# Tuning a minibinder against a CGNR zinc finger protein

This site on a zinc finger CGNR domain-containing protein poses a mixed chemical problem. An exposed strand offers backbone hydrogen bonds beside aromatic side chains, while nearby loops and helices carry both acidic and basic groups. A 68-residue minibinder had to match these surfaces with one small fold. All structures and binding effects here are plausible computed estimates, and none was measured.

Target sequence: MSVTRDPRPLTGEPVSLDLLNTRWNREGATQDLLTDTDGLAVWLAANALDFPADDTVLRHVLQARDALAAVVDGSLDEGAGRVDAVLGHGRIRATLTAEGPGESVEFEDASWGPAWLAVRDYLKLLNTAPDRIRHCAHDSCILHFFDTSRNGTRRWCSMAACGNRAKASRHYARTREA

Starting binder: RVRVTIDIADGDLARLIARLQRYLAQLLAALQELAEDGDEDSREEYEDIEDEYRETYRIYRRAVRKRQ

In silico complex, binder last:
């Protein structure tokens, strides 16, 4: 089955940004992983989200993607309410087990689980280092990443996708001048 | 309608592990491509990616151990 192969040019980012990266540009056209439940299954597996890949989960994940795009590409004024609406579907309670203190989230409707977890991840990024939530520097790229480099100097979504295109442009310029 | 309760820290750790596995695979593939390339820019980049791989692997091993 080809459903297990992820077609995206960038994976491995935190789940909030990985959700935004279910859309990407290729040769002037925007691609979208989340057009059906097969694509949803790929995204769920990529993020260790143990939930059914059905139409209800897909609708909720798409709502979360739209909400995250509004805050990341726009502003808190534009998108905070939409993110908060998704957050309202889960309740956190404190726990204590033999392994120590912790937290659980309860969903009355489990189909909100992946959506909730993705938007909650964005809150973690904001609390950790909001200035490291970045867009790729390549003009035609819409991908996002969380910059974990030592000096906060990562410019490209990946070397394979956008860094190599920058290198190819310099090589082409050099050969034209020669 | 199905009710579920999820431990947040364990779920976060599982996602971190999955993310690191994918990143390590990408770094390894990049190292292999750069090793086939002989130019000066490729050598400098190889060393940078090798350092990133080593640090990422250390973090990955710690995360796996924590989930035990």
């Amino acid at each position: 089955m080809s459903v297990t192969r992820d077609p995206r040019p960038l994976t491995g980012e935190p789940v909030s940004l990985d959700l935004l990266n279910t859309r990407w540009n290729r040769e002037g056209a925007t691609q979208d992983l989340l057009t059906d439940t097969d694509g949803l299954a790929v995204w769920l597996a990529a993020n260790a989200l143990d939930f059914p890949a059905d139409d209800t989960v897909l609708r909720h994940v798409l709502q979360a993607r739209d909400a995250l795009a509004a805050v990341v590409d726009g502003s808190l004024d534009e998108g905070a309410g939409r993110v908060d609406a998704v957050l309202g579907h889960g309740r956190i309670r404190a726990t204590l087990t033999a392994e120590g203190p912790g937290e659980s989230v309860e969903f009355e409707d489990a189909s909100w689980g992946p959506a909730w977890l993705a938007v909650r991840d964005y809150l973690k990024l904001l609390n950790t280092a909001p200035d490291r939530i970045r867009h790729c520097a390549h003009d035609s790229c819409i991908l996002h990443f969380f910059d974990t480099s030592r000096n906060g100097t990562r410019r490209w979504c990946s070397m394979a996708a956008c860094g190599n295109r920058a290198k190819a442009s310099r090589h082409y310029a050099r050969t034209r001048e020669a | 309608r199905v009710r579920v309760t999820i431990d947040i820290a364990d779920g976060d750790l599982a996602r971190l592990i999955a993310r690191l596995q994918r990143y390590l695979a990408q770094l390894l593939a990049a190292l292999q491509e750069l090793a086939e390339d002989g130019d000066e820019d490729s050598r400098e980049e190889y060393e940078d990616i090798e350092d990133e791989y080593r640090e990422t692997y250390r973090i990955y091993r710690r995360a796996v151990r924590k989930r035990q």

In the starting model, the binder's short strand paired with target V105 and F107, its first helix crossed the target loop around G12, and its second helix touched target M159. Each mutant was built on and compared with the reference, the best design up to that point.

## 1. I6Y

Binder I6, on the strand, rested against target F51 and F107 and paired its backbone with target V105. Where I6Y was made, predicted affinity slipped. Tyrosine kept the pairing but shifted onto target V105 and L117, suggesting that its ring fitted poorly beside the phenylalanines.

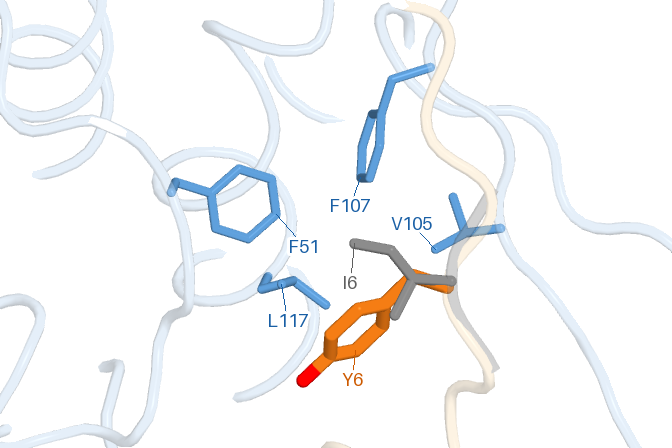
I6Y with target F51, V105, F107 and L117, showing the old side chain in gray, the new in orange and the target in blue. Each close-up shows one of several predicted models, with close polar atoms joined by dashes; the text goes by what most predictions agree on, which may be fewer bonds.

## 2. I6V+A14Q+Q26T

Besides I6, this mutant changed first-helix A14, which grazed target A48, and Q26, which hydrogen-bonded to target T11. For this combination, predicted binding was much lower. No reliable placement emerged, so the contacts cannot identify a cause.

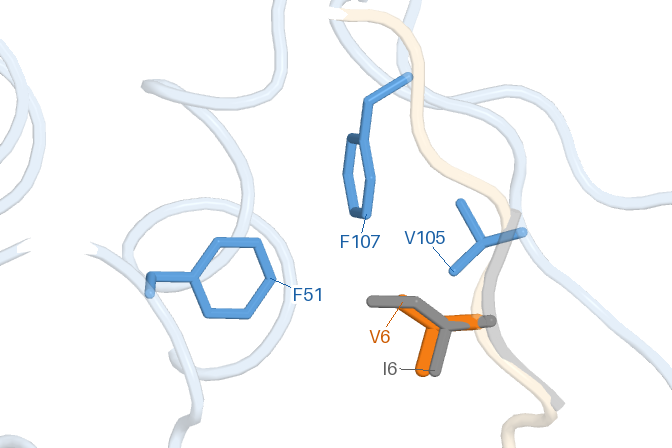
I6V with target F51, V105 and F107.

## 3. R19M+L34Y

On the first helix, R19 lay along target G12, E13 and P14, hydrogen-bonding to that loop's backbone, while L34 brushed target K167. The predicted direction for binding was steeply downward. The binder could not be placed with confidence, and either mutation could have been responsible.

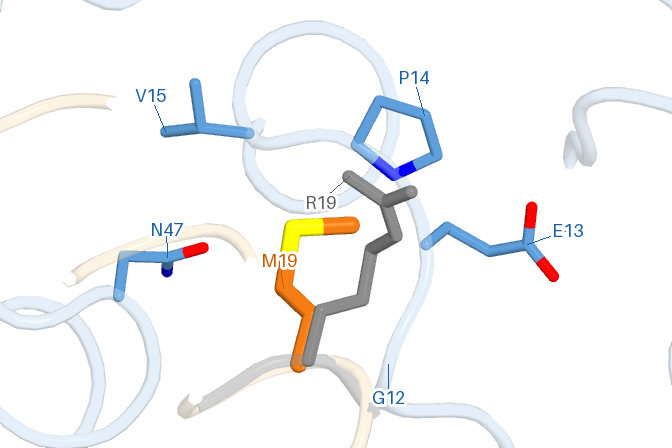
R19M, laid onto the earlier design's pose, with target G12, E13, P14, V15 and N47.

## 4. Y23K

First-helix Y23 had no consistent contact with the target. Predicted affinity for Y23K was classed as improved, and this mutant became the reference. Lysine settled against target G12, and binder E52 gained a salt bridge to target R154. These gains may have outweighed the repulsion between the lysine and that same arginine.

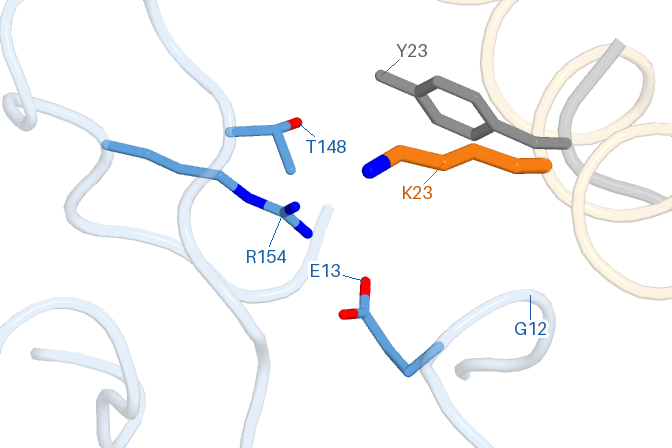
Y23K with target G12, E13, T148 and R154.

## 5. R19Y

Binder R19 still lay along target G12, E13 and P14. R19Y was flagged for a possible large loss of predicted affinity. The model gave no dependable complex, so it is only a guess that a flexible cation suits this acidic loop better than a rigid ring.

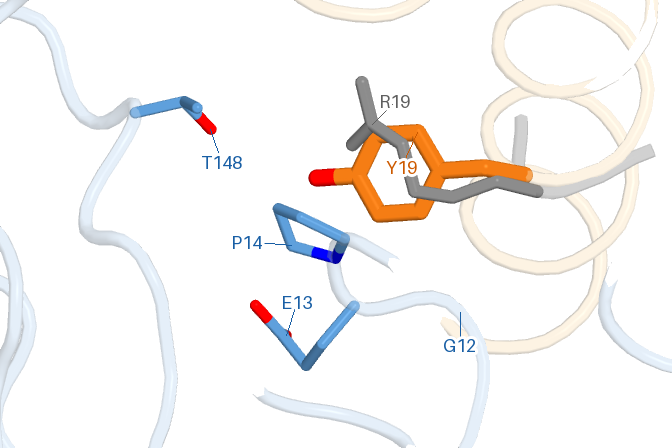
R19Y with target G12, E13, P14 and T148.

## 6. D37Y+D41E+D51L

Binder D37, in the loop between the helices, and D41 and D51, on the second helix, all lacked lasting target contacts. With these mutations, modelled affinity climbed, and all three joined Y23K in the reference.

Y37 grazed target N164, E41 formed a salt bridge with target R170, and L51 leaned on target R150. Longer side chains probably reached surfaces that aspartate could not, though the credit cannot be divided.

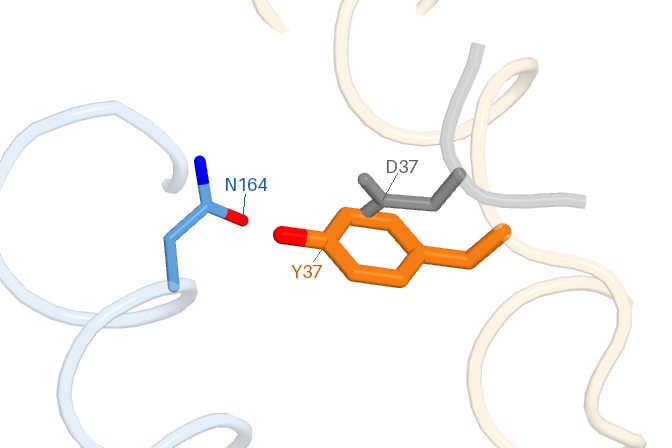
D37Y with target N164, the old binder laid onto the new pose.

## 7. A9R+E52L

First-helix A9 lightly touched target E103, and second-helix E52 now hydrogen-bonded to target T148. For this pair, computed binding was far lower. R9 bonded to the backbone of target P101, while L52 lay against target R154. Removing an acid beside that arginine may have been costly, but A9R could also have contributed.

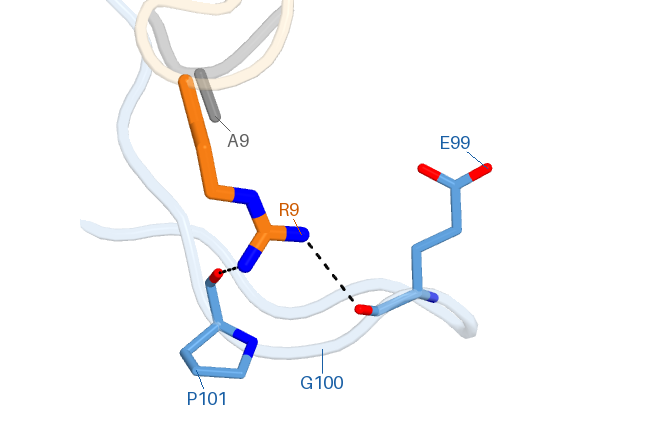
A9R with target E99, G100 and P101.

## 8. T5M+Q26L

Binder T5, on the strand, contacted target E106, and Q26 rested on target L10. Predicted binding moved sharply downward. Both contacts survived and M5 also reached target R93, but the binder's first two residues lost their hold on target D109 and A110. That loosening may explain part of the drop.

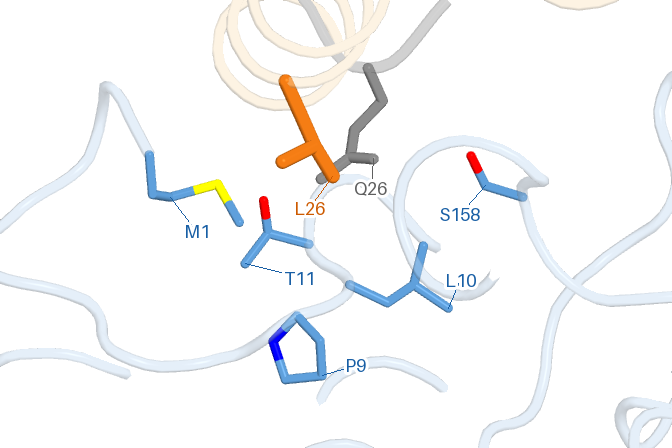
Q26L with target M1, P9, L10, T11 and S158.

## 9. V2M

Binder V2, just before the strand, made a backbone hydrogen bond with target A110. Predicted affinity was essentially unaltered, and the reference kept valine. Methionine made the same bond, as might be expected for a contact that does not use the side chain.

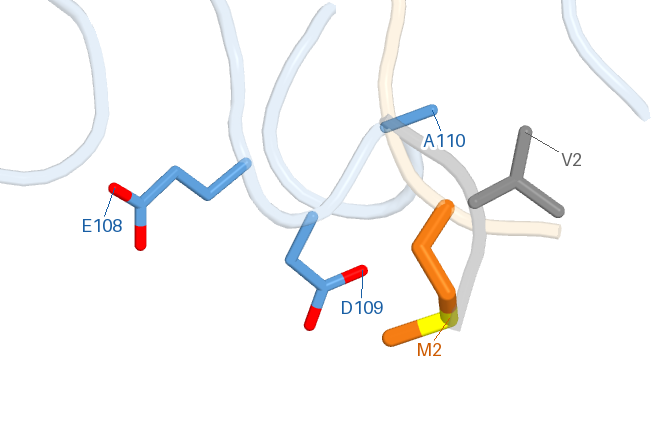
V2M with target E108, D109 and A110.

## 10. E33Y+E45K+E52M

On the binder's helices, E33 touched target A160 and hydrogen-bonded to target N164, E45 formed a salt bridge with target K167, and E52 bonded to target T148. The prediction flagged a possible large affinity loss.

Y33 only skimmed target N164, K45 skimmed target M159 and G163, and M52 rested on target R154. Stripping acids from a face that meets a basic surface probably spoiled the charge match.

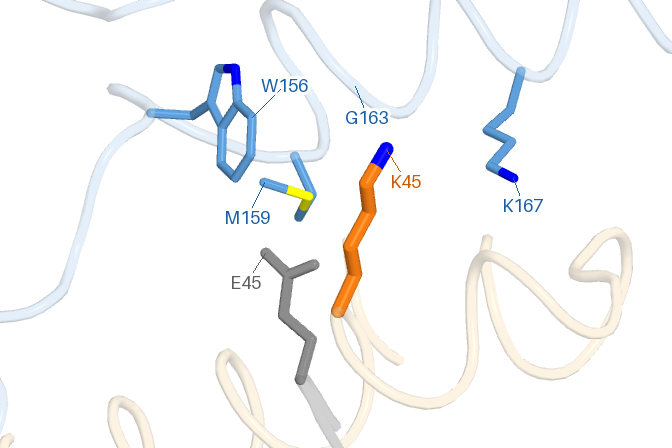
E45K with target W156, M159, G163 and K167.

## 11. D12E

First-helix D12 formed salt bridges with target R120 and K124. Where D12E was made, expected affinity fell. Glutamate kept both bridges, so the local contacts do not explain the result, although contacts along the binder's strand shifted.

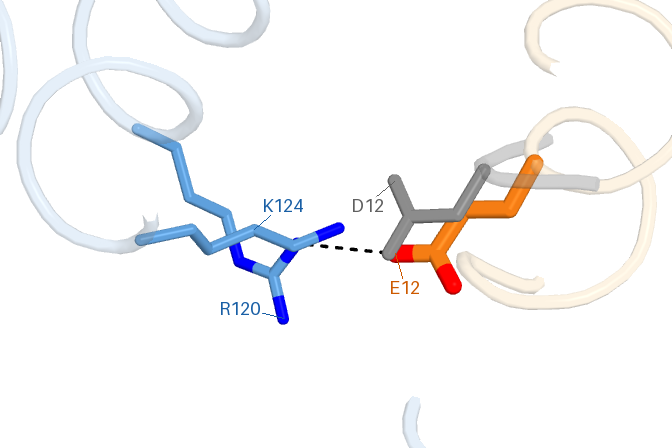
D12E with target R120 and K124.

## 12. V4F+Y37L

Strand residue V4 paired with target F107 and nestled between it and target A110, while Y37 grazed target N164. For this mutant, predicted binding was lower. F4 added target F51 and L37 kept the light touch, but binder R1 and V2 lost their bonds to target D109 and A110. The larger ring may have displaced the binder's N-terminus.

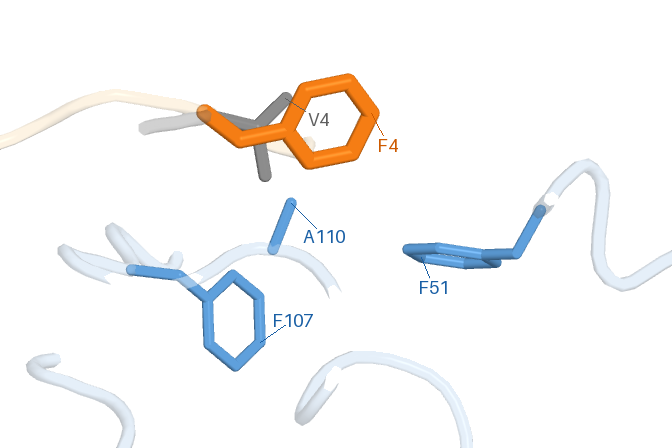
V4F with target F51, F107 and A110.

## 13. I6L+D12Q+E52Q

I6 sat against target F51 and F107, D12 bridged target R120 and K124, and E52 bonded to target T148. Modelled binding headed strongly downward. Leucine preserved the aromatic contacts, but Q12 only brushed target K124, and Q52 only brushed target T148 and S149. Neutralizing the acids is a likely cause, though no mutation was isolated.

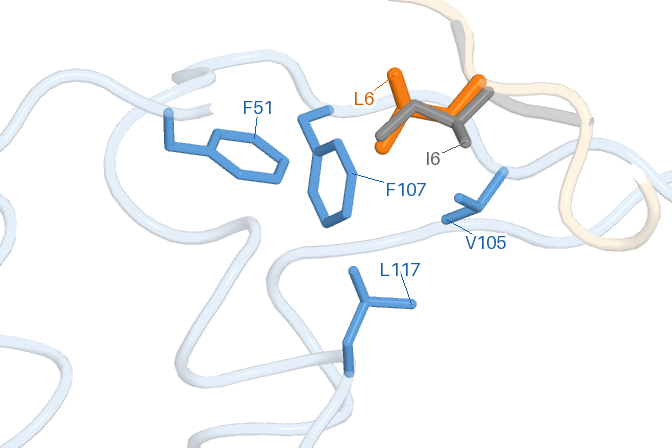
I6L with target F51, V105, F107 and L117.

## 14. E55D+T56Q

Neither E55 nor T56, on the second helix, engaged the target consistently. Predicted affinity was classed as improved, and both mutations entered the reference. D55 formed a salt bridge with target R150, Q56 met target T148, and binder E52 added contact with target S149. Together, the mutations appear to have seated the helix better against this polar loop.

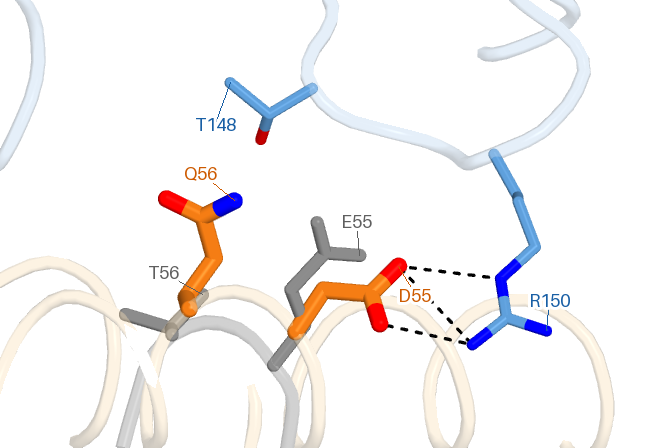
E55D+T56Q with target T148 and R150.

## 15. R19Y+Q26N

R19 covered target G12, E13 and P14, while Q26 now made only glancing contacts, including target L10 and T11. This pair was flagged for a possible loss of predicted affinity. Y19 covered the same loop, and N26 bonded to the backbone of target T11. Since R19Y alone had fared badly in an earlier reference, it is the likelier cause.

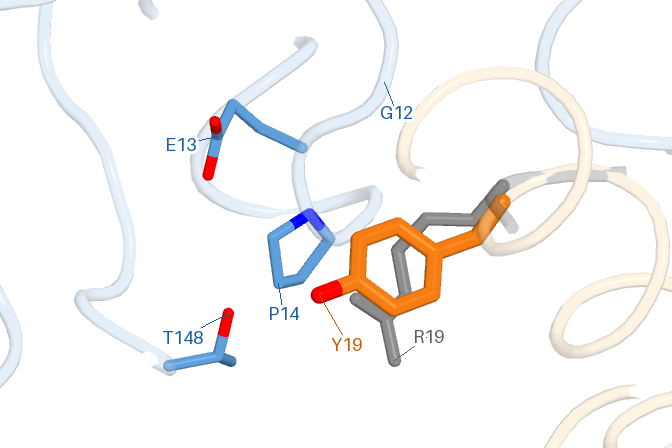
R19Y with target G12, E13, P14 and T148.

## 16. R15I+R22H

On the first helix, R15 lay against target N47, L49 and L117. Binder R22 touched target T11 and A46 and bridged to target D6, close to the positive target R8. With both replaced, predicted affinity was roughly preserved, and the reference stayed unchanged.

I15 contacted target V15 and L49, and H22 hydrogen-bonded to target T11. New contacts and reduced repulsion may have offset the lost salt bridge.

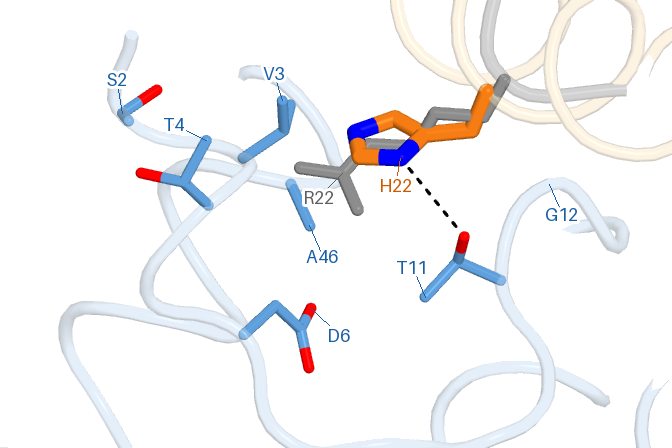
R22H with target S2, V3, T4, D6, T11, G12 and A46.

## 17. L34F

Binder L34, late in the first helix, now rested on target M159. For L34F, predicted binding was much lower. Phenylalanine found no stable target contact, and binder K23 and E52 lost touch with target G12 and T148, respectively. Such distant losses suggest that the ring shifted how the helices sat.

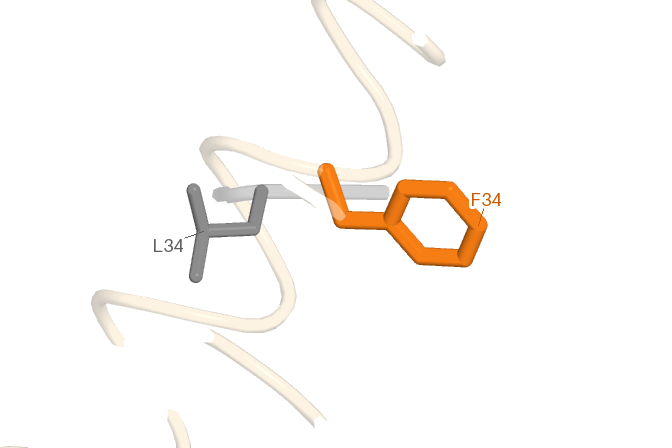
L34F, the old binder laid onto the new pose, with no target residue near enough to draw.

## The resulting design

The best design was mutant 14, carrying Y23K+D37Y+D41E+D51L+E55D+T56Q. It was predicted to bind far better than the starting binder, with a confidently modelled interface.

Final binder: RVRVTIDIADGDLARLIARLQRKLAQLLAALQELAEYGDEESREEYEDIELEYRDQYRIYRRAVRKRQ

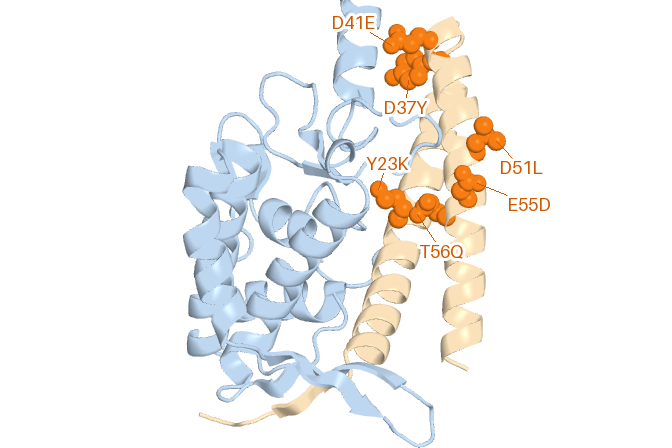
The whole final complex, with the target in pale blue, the binder in pale orange and side chains that differ from the start as orange spheres.

## What this target wants from a binder

The predictions favored a binder strand paired with the target's own, with branched aliphatic side chains at V4 and I6 and nearby I8 extending the contact. On the first helix, they favored a short acid at 12 facing target R120 and K124, flexible cations at 19 and 23 beside target E13, and leucine at 34 against target M159. Binder position 2 tolerated methionine, and 15 and 22 tolerated a joint change.

Every predicted gain came from positions that had lacked steady target contact. Most lay toward the target's basic C-terminal region, where the final model placed binder Y37 and E45 against target K167, L51 and D55 against target R150, E52 against target T148 and R154, and Q56 against target T148.

The predictions disfavored the aromatic replacements tried at binder positions 6, 19 and 34, and a longer acid at 12. Less certainly, since these mutations came in combinations, they also argued against phenylalanine at 4 and against removing the acids at 12, 33, 45 and 52.